# Mutations in a minibinder against a Fibrobacter ferritin-like protein

The binder covered a mostly helical surface of a ferritin-like domain-containing protein from Fibrobacter sp., where exposed hydrophobic side chains and a short glycine loop lay among charged residues, many of them lysines and arginines. Every structure and every effect on binding described here was computed, not measured.

Target sequence: METNEMIDKLNSLIRLDNDALSSYNKVIEVIEEATLKAEITRFRDDHKRHVSVLSELVKSYGGEASTEQKDIRRLFLGGATALQSLFGVEGALKALHTGEKITNKNYSESVQWDVPEDVKTVLKENYADEQRHIRFVESALRDKVWEKR

Starting binder, 94 residues: GLTPEQRERLERLAFDVLEKEHELAQKARAVRAAGGDEERVARLRARGRRVADRYEELMDQMIEVLSDPAEFEELGRLFVETERRFNALVAANQ

In silico complex, binder last:
Amino acid sequence: METNEMIDKLNSLIRLDNDALSSYNKVIEVIEEATLKAEITRFRDDHKRHVSVLSELVKSYGGEASTEQKDIRRLFLGGATALQSLFGVEGALKALHTGEKITNKNYSESVQWDVPEDVKTVLKENYADEQRHIRFVESALRDKVWEKR
Amino acid sequence: GLTPEQRERLERLAFDVLEKEHELAQKARAVRAAGGDEERVARLRARGRRVADRYEELMDQMIEVLSDPAEFEELGRLFVETERRFNALVAANQ
Repeated sequence: METNEMIDKLNSLIRLDNDALSSYNKVIEVIEEATLKAEITRFRDDHKRHVSVLSELVKSYGGEASTEQKDIRRLFLGGATALQSLFGVEGALKALHTGEKITNKNYSESVQWDVPEDVKTVLKENYADEQRHIRFVESALRDKVWEKR
Repeated sequence: GLTPEQRERLERLAFDVLEKEHELAQKARAVRAAGGDEERVARLRARGRRVADRYEELMDQMIEVLSDPAEFEELGRLFVETERRFNALVAANQ
């Protein structure tokens, strides 16, 4: 993969993680239960760290790291914020699930890229975080944690 | 990027979801105006869950065929543009 193409692809992941971060911030506001809120906050912080480590890689290869957000955040919020609010915690978890499916798909493709080992290592570490996120969200949805106190 | 056929399909599906969301919002207002009894609220939540499930089905279809962040960015733009057009149609009919 040419370096400029790699930089463009890494910047697309940065924007994806920034959009996920924005979605997490909104979802955290509707979660009142402390244990769930803390775990979801840790996942938000993982996306923030992904932006940081990917930005360092882009700069190390002579590129400029993106600071933008794109319209993809609209997809993370489940089509309508009003609908998600009707379900409270259930709606929040469904929105996170959609976002995590998108991030998981993109990171699962990224670990197949023909890129240097230092880049591949970061991609694999970030992908592992995304896999952990989606497993938790799917378990929380399956267990209907919003019905438990 | 998205093919013209994929784009047209995505626009139709996005419009369908937006229409269902609009109808749900109208029903939510009617339930509030009527005092929000427990049965009406329960039916509203059940309808809202079906709309959310429909959106999830749409997203699963997209995730299956899209393979990089740029394609998801294009999908996001398409959804925002479709939403803008839908809102204009709703305003024109009021």

Helix 1 of the binder lay near target G79, L83 and L86. Helix 2 ran from target F87 and E90 to I102 and K105, and helix 3 reached from target S12 and R15 to R74 and L75. Each candidate added one mutation to the baseline, the best design at that point, and a mutation was carried forward only if it improved the prediction.

## F72M

F72, on binder helix 3, sat among target I72, I102, K105 and N106. With F72M introduced, the predicted affinity for the target fell sharply. Methionine still touched target I72 and I102 and reached L75, but lost K105 and N106, and the salt bridge from binder D53 to target K94 disappeared. The broad, rigid ring probably filled this site better than a flexible chain could.

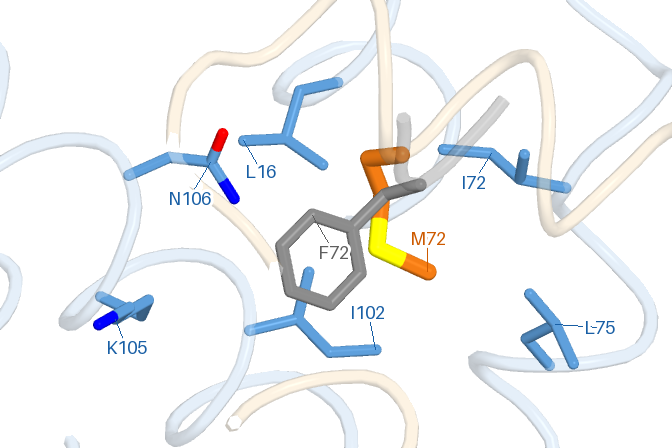
F72M, with the old side chain in gray, the new one in orange, and target L16, I72, L75, I102, K105 and N106 in blue. Each close-up shows one of several predicted models, with close polar atoms joined by dashes; the text follows the consensus of the predictions, so the two can differ.

## R49M

R49, on binder helix 2, lay against target F87 and formed a salt bridge with E90. R49M weakened the computed affinity. Methionine touched target F87, E90 and K94, but had no charge to pair with the glutamate. Nonpolar contact apparently did not make up for the salt bridge.

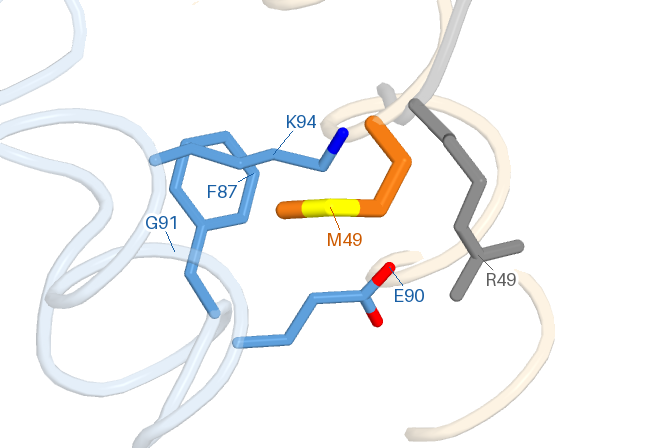
R49M beside target F87, E90, G91 and K94.

## E21Y

E21, on binder helix 1, rested on target G79 and A80 and hydrogen bonded to the A80 backbone. Variant E21Y was modelled as a severely compromised binder. Tyrosine lay against target L83 and F87 instead, while binder L24 lost target L83 and binder Y55 lost target G78. The bulky ring may have both given up the hold near the glycine loop and disturbed neighbouring packing.

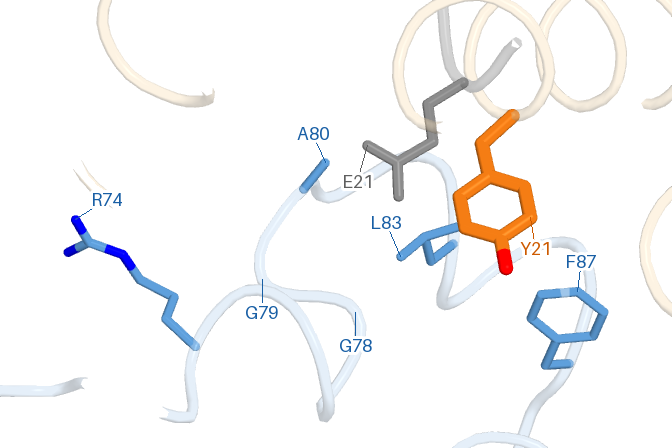
E21Y with target R74, G78, G79, A80, L83 and F87.

## R49Q

This candidate put a neutral amide in place of binder R49, which touched target F87 and paired with E90. With R49Q, predicted binding went down steeply. Glutamine hydrogen bonded to target K94 but kept neither original contact, suggesting that the new bond was a poor exchange for arginine's charge and reach.

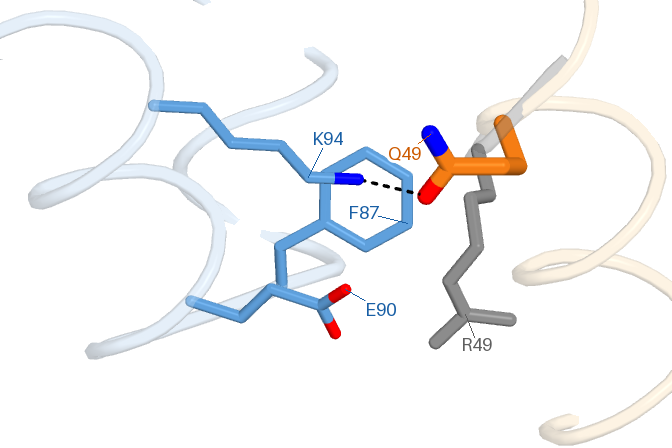
R49Q near target F87, E90 and K94.

## L66P

L66, in the loop between binder helices 2 and 3, only grazed target K105. Once L66P was introduced, the expected affinity dropped greatly. The variant could not be placed reliably on the target, so there were no new contacts to interpret. Proline restricts the backbone and may have distorted the turn, although the loss of leucine itself could also have mattered.

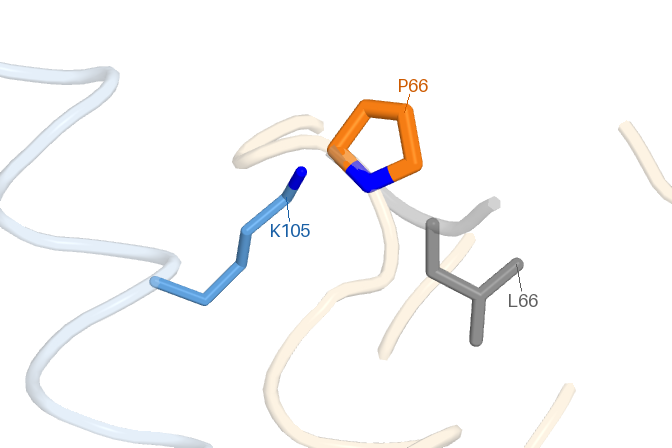
L66P laid onto the baseline's pose, beside target K105.

## R49N

Binder R49, the partner of target F87 and E90, was shortened here to asparagine. R49N lowered the predicted affinity. Asparagine touched target E90 and hydrogen bonded to it and to the G91 backbone, but left F87. Methionine, glutamine and asparagine all lacked the salt bridge, the likeliest shared cause of their losses. The contacts did not clearly explain why glutamine fared worst.

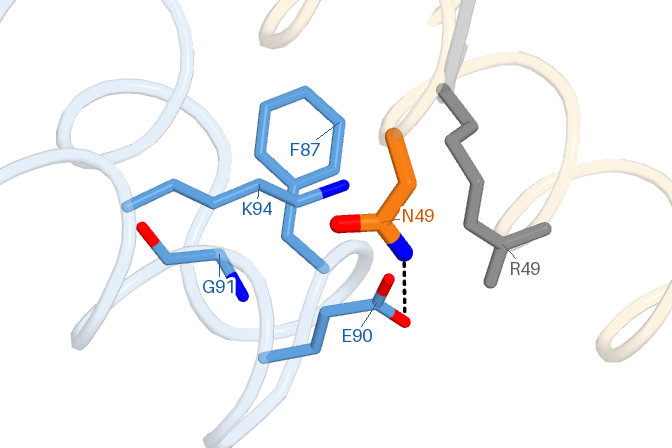
R49N with target F87, E90, G91 and K94.

## I63V

I63, on binder helix 2, nestled against target K101, I102 and K105, with a backbone hydrogen bond to K105. Variant I63V behaved as a weaker binder in the prediction. Valine kept all of these contacts, but the bond from binder E21 to target A80 and the bridge from binder D53 to target K94 were lost. Removing a methylene group may have altered how the helix was seated.

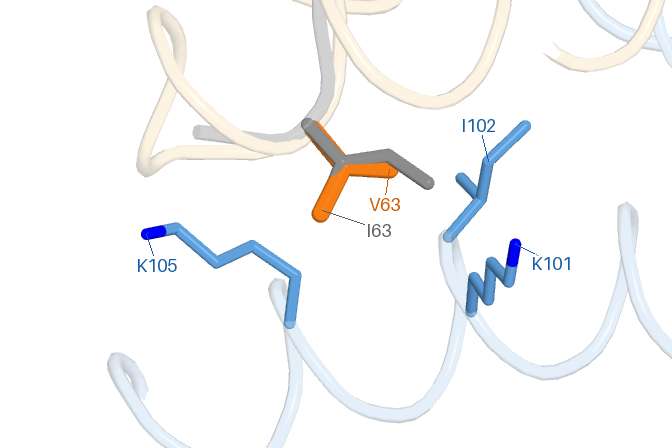
I63V against target K101, I102 and K105.

## R45Y

R45, on binder helix 2, hydrogen bonded to the backbone of target L86 and leaned on F87. Computed binding went down with R45Y. Tyrosine touched both residues without making the hydrogen bond, and binder E21 and Y55 each lost a contact with the target's glycine loop. Arginine probably suited this spot because it combined packing with a well-placed hydrogen bond donor.

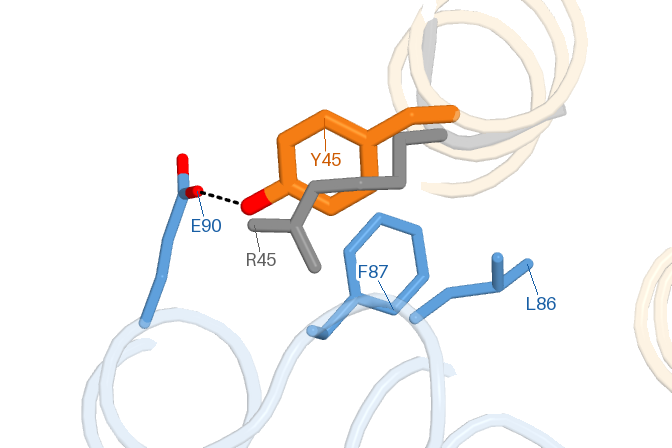
R45Y beside target L86, F87 and E90.

## E83Q

E83, on binder helix 3, formed a salt bridge with target R74. With E83Q in place, the modelled affinity fell a long way. Glutamine still hydrogen bonded to target R74, while binder E21, D53 and P69 lost interactions elsewhere. Because glutamate and glutamine are nearly the same shape, the missing charge was the likely cause.

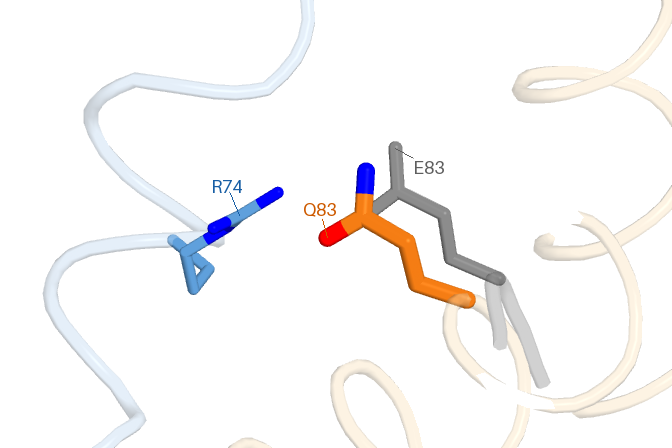
E83Q and target R74.

## F72Q

This mutation put a polar side chain where binder F72 met target I72, I102, K105 and N106. F72Q greatly weakened the predicted affinity. No dependable bound arrangement emerged. Together with the methionine result, this suggested that the site between the two target isoleucines needed a large hydrophobic ring.

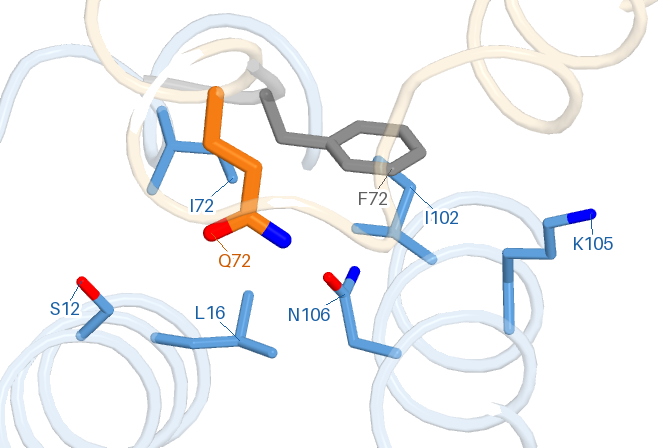
F72Q laid onto the baseline's pose, with target S12, L16, I72, I102, K105 and N106.

## F79Y

F79, on binder helix 3, lay across target R74 and L75. Variant F79Y was predicted to be an improved binder and became the baseline. Tyrosine kept both contacts, with no hydrogen bond evident for its hydroxyl. Elsewhere, binder E21 gained hydrogen bonds to the backbone of target T81 and A82, and binder L24 lost target L83. A more polar ring may have suited a position beside arginine, but the local contacts did not explain the gain.

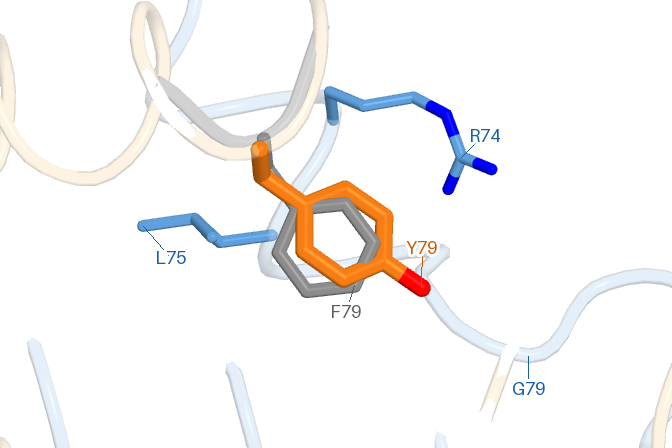
F79Y with target R74, L75 and G79.

## L75G

Binder L75, on helix 3, packed against the target's own L75. With L75G added to the F79Y baseline, expected binding went down sharply. Glycine only brushed target I72, the binder shifted on the surface, and its E21 lost target G79 and T81. The mutation probably removed a hydrophobic support, and glycine's flexibility may also have loosened the helix.

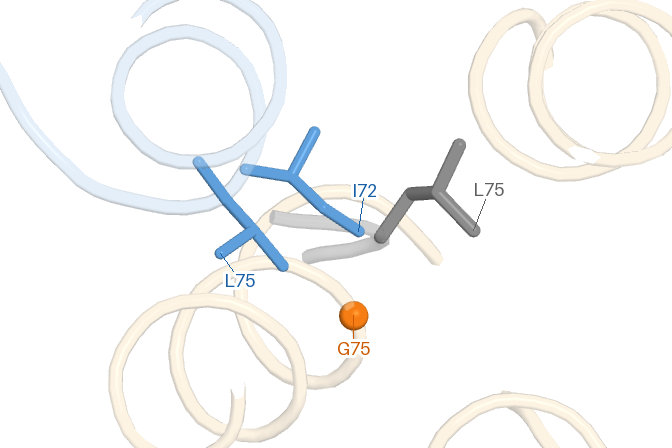
Binder mutation L75G near target I72 and L75.

## E64P

E64, near the end of binder helix 2, made only marginal contact with target K105. With E64P introduced, the predicted affinity held about steady, and the mutation was not kept. Proline was just as peripheral, and was perhaps tolerated because the helix was ending. Binder E21 lost its bonds to target T81 and A82 while binder L24 regained target L83, which suggested that those bonds were not essential.

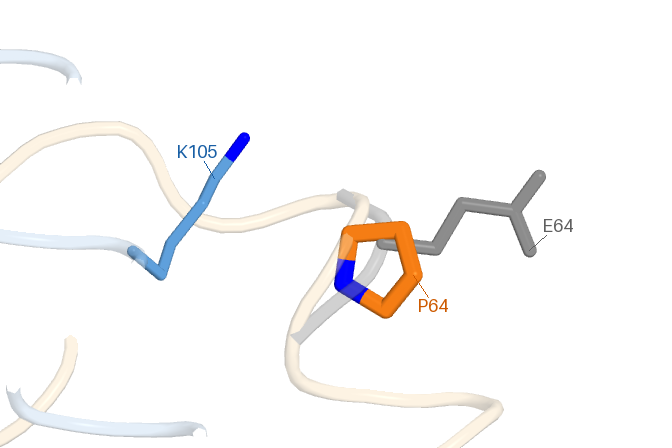
E64P beside target K105.

## L24F

In the F79Y baseline, L24 on binder helix 1 touched target T81 and A82. L24F cut the computed affinity substantially. Phenylalanine met target A82 and L86, and binder E21 lost its bonds to T81 and A82. Those bonds had also gone with E64P at no apparent cost, so a poor fit of the larger ring was the more plausible reason.

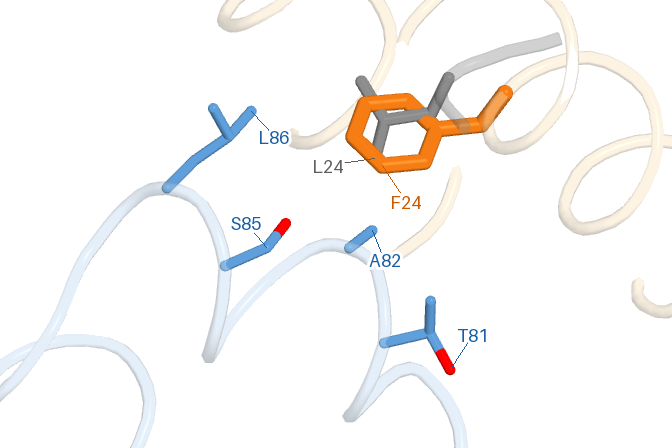
L24F with target T81, A82, S85 and L86.

## Y55R

Y55, on binder helix 2, contacted target L75 and G78 and hydrogen bonded to the backbone of that leucine. Variant Y55R was modelled as a stronger binder, and the mutation joined F79Y in the baseline. Arginine bonded to the backbone of target G78 instead. On helix 1, binder E21, L24 and K27 gained contacts with target G78, L83 and L86, respectively, as E21 released T81 and A82. A long hydrogen bond donor may have suited the accessible carbonyls of the glycine loop and let helix 1 settle onto the target's leucines.

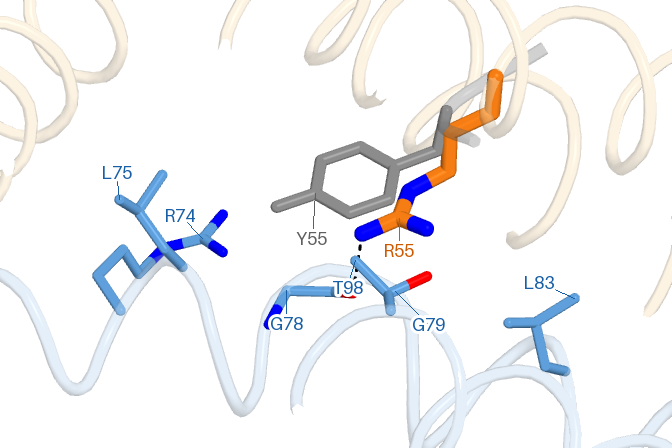
Y55R among target R74, L75, G78, G79, L83 and T98.

## L66K

In the baseline carrying F79Y and Y55R, binder loop residue L66 made a backbone hydrogen bond to target K105. Predicted binding went far down with L66K. Lysine found no stable partner on the target, and binder K27 and V31 both lost target L86. A positive charge may have been unwelcome near the target's lysines. Since proline also fared badly, leucine may have helped to hold the loop in shape.

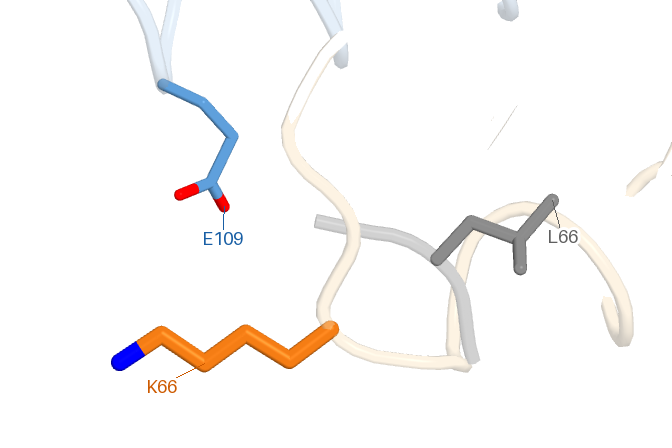
L66K and target E109.

## The design with F79Y and Y55R

The best design overall carried F79Y and Y55R. It was predicted to bind far better than the starting binder, and its interface was modelled with confidence.

Final sequence: GLTPEQRERLERLAFDVLEKEHELAQKARAVRAAGGDEERVARLRARGRRVADRREELMDQMIEVLSDPAEFEELGRLYVETERRFNALVAANQ

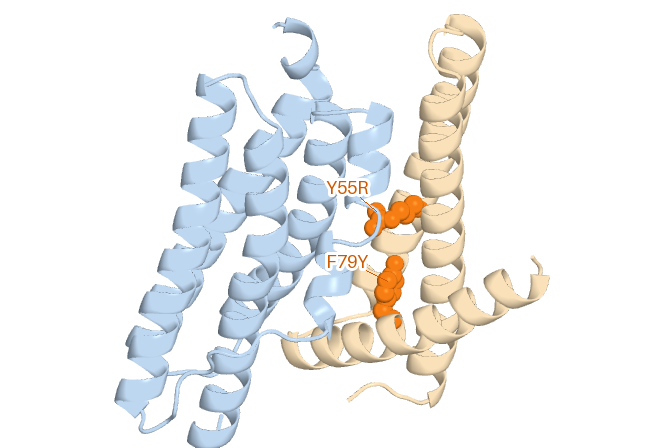
The whole final complex, with the target in pale blue, the binder in pale orange, and binder R55 and Y79 as orange spheres.

## What the target wanted from a binder

The predictions favored a hydrophobic centre: an aromatic ring at binder 72 between target I72 and I102, leucine at binder 75 against target L75, and isoleucine over valine at binder 63. Tyrosine was preferred to phenylalanine at binder 79, beside target R74.

Around that centre they favored matched charges, with binder R49 opposite target E90 and binder E83 opposite target R74. Long polar side chains suited the target's exposed backbone, with binder R45 at target L86, and binder R55 and E21 at the glycine loop.

The changes to avoid were neutralizing either salt bridge, shrinking the central hydrophobic residues, placing aromatic rings at binder 21, 24 or 45, and replacing binder L66 with proline or lysine. Sparse contact with the target did not mean a position was free to change: proline left predicted binding about level at binder 64, but greatly reduced it at 66.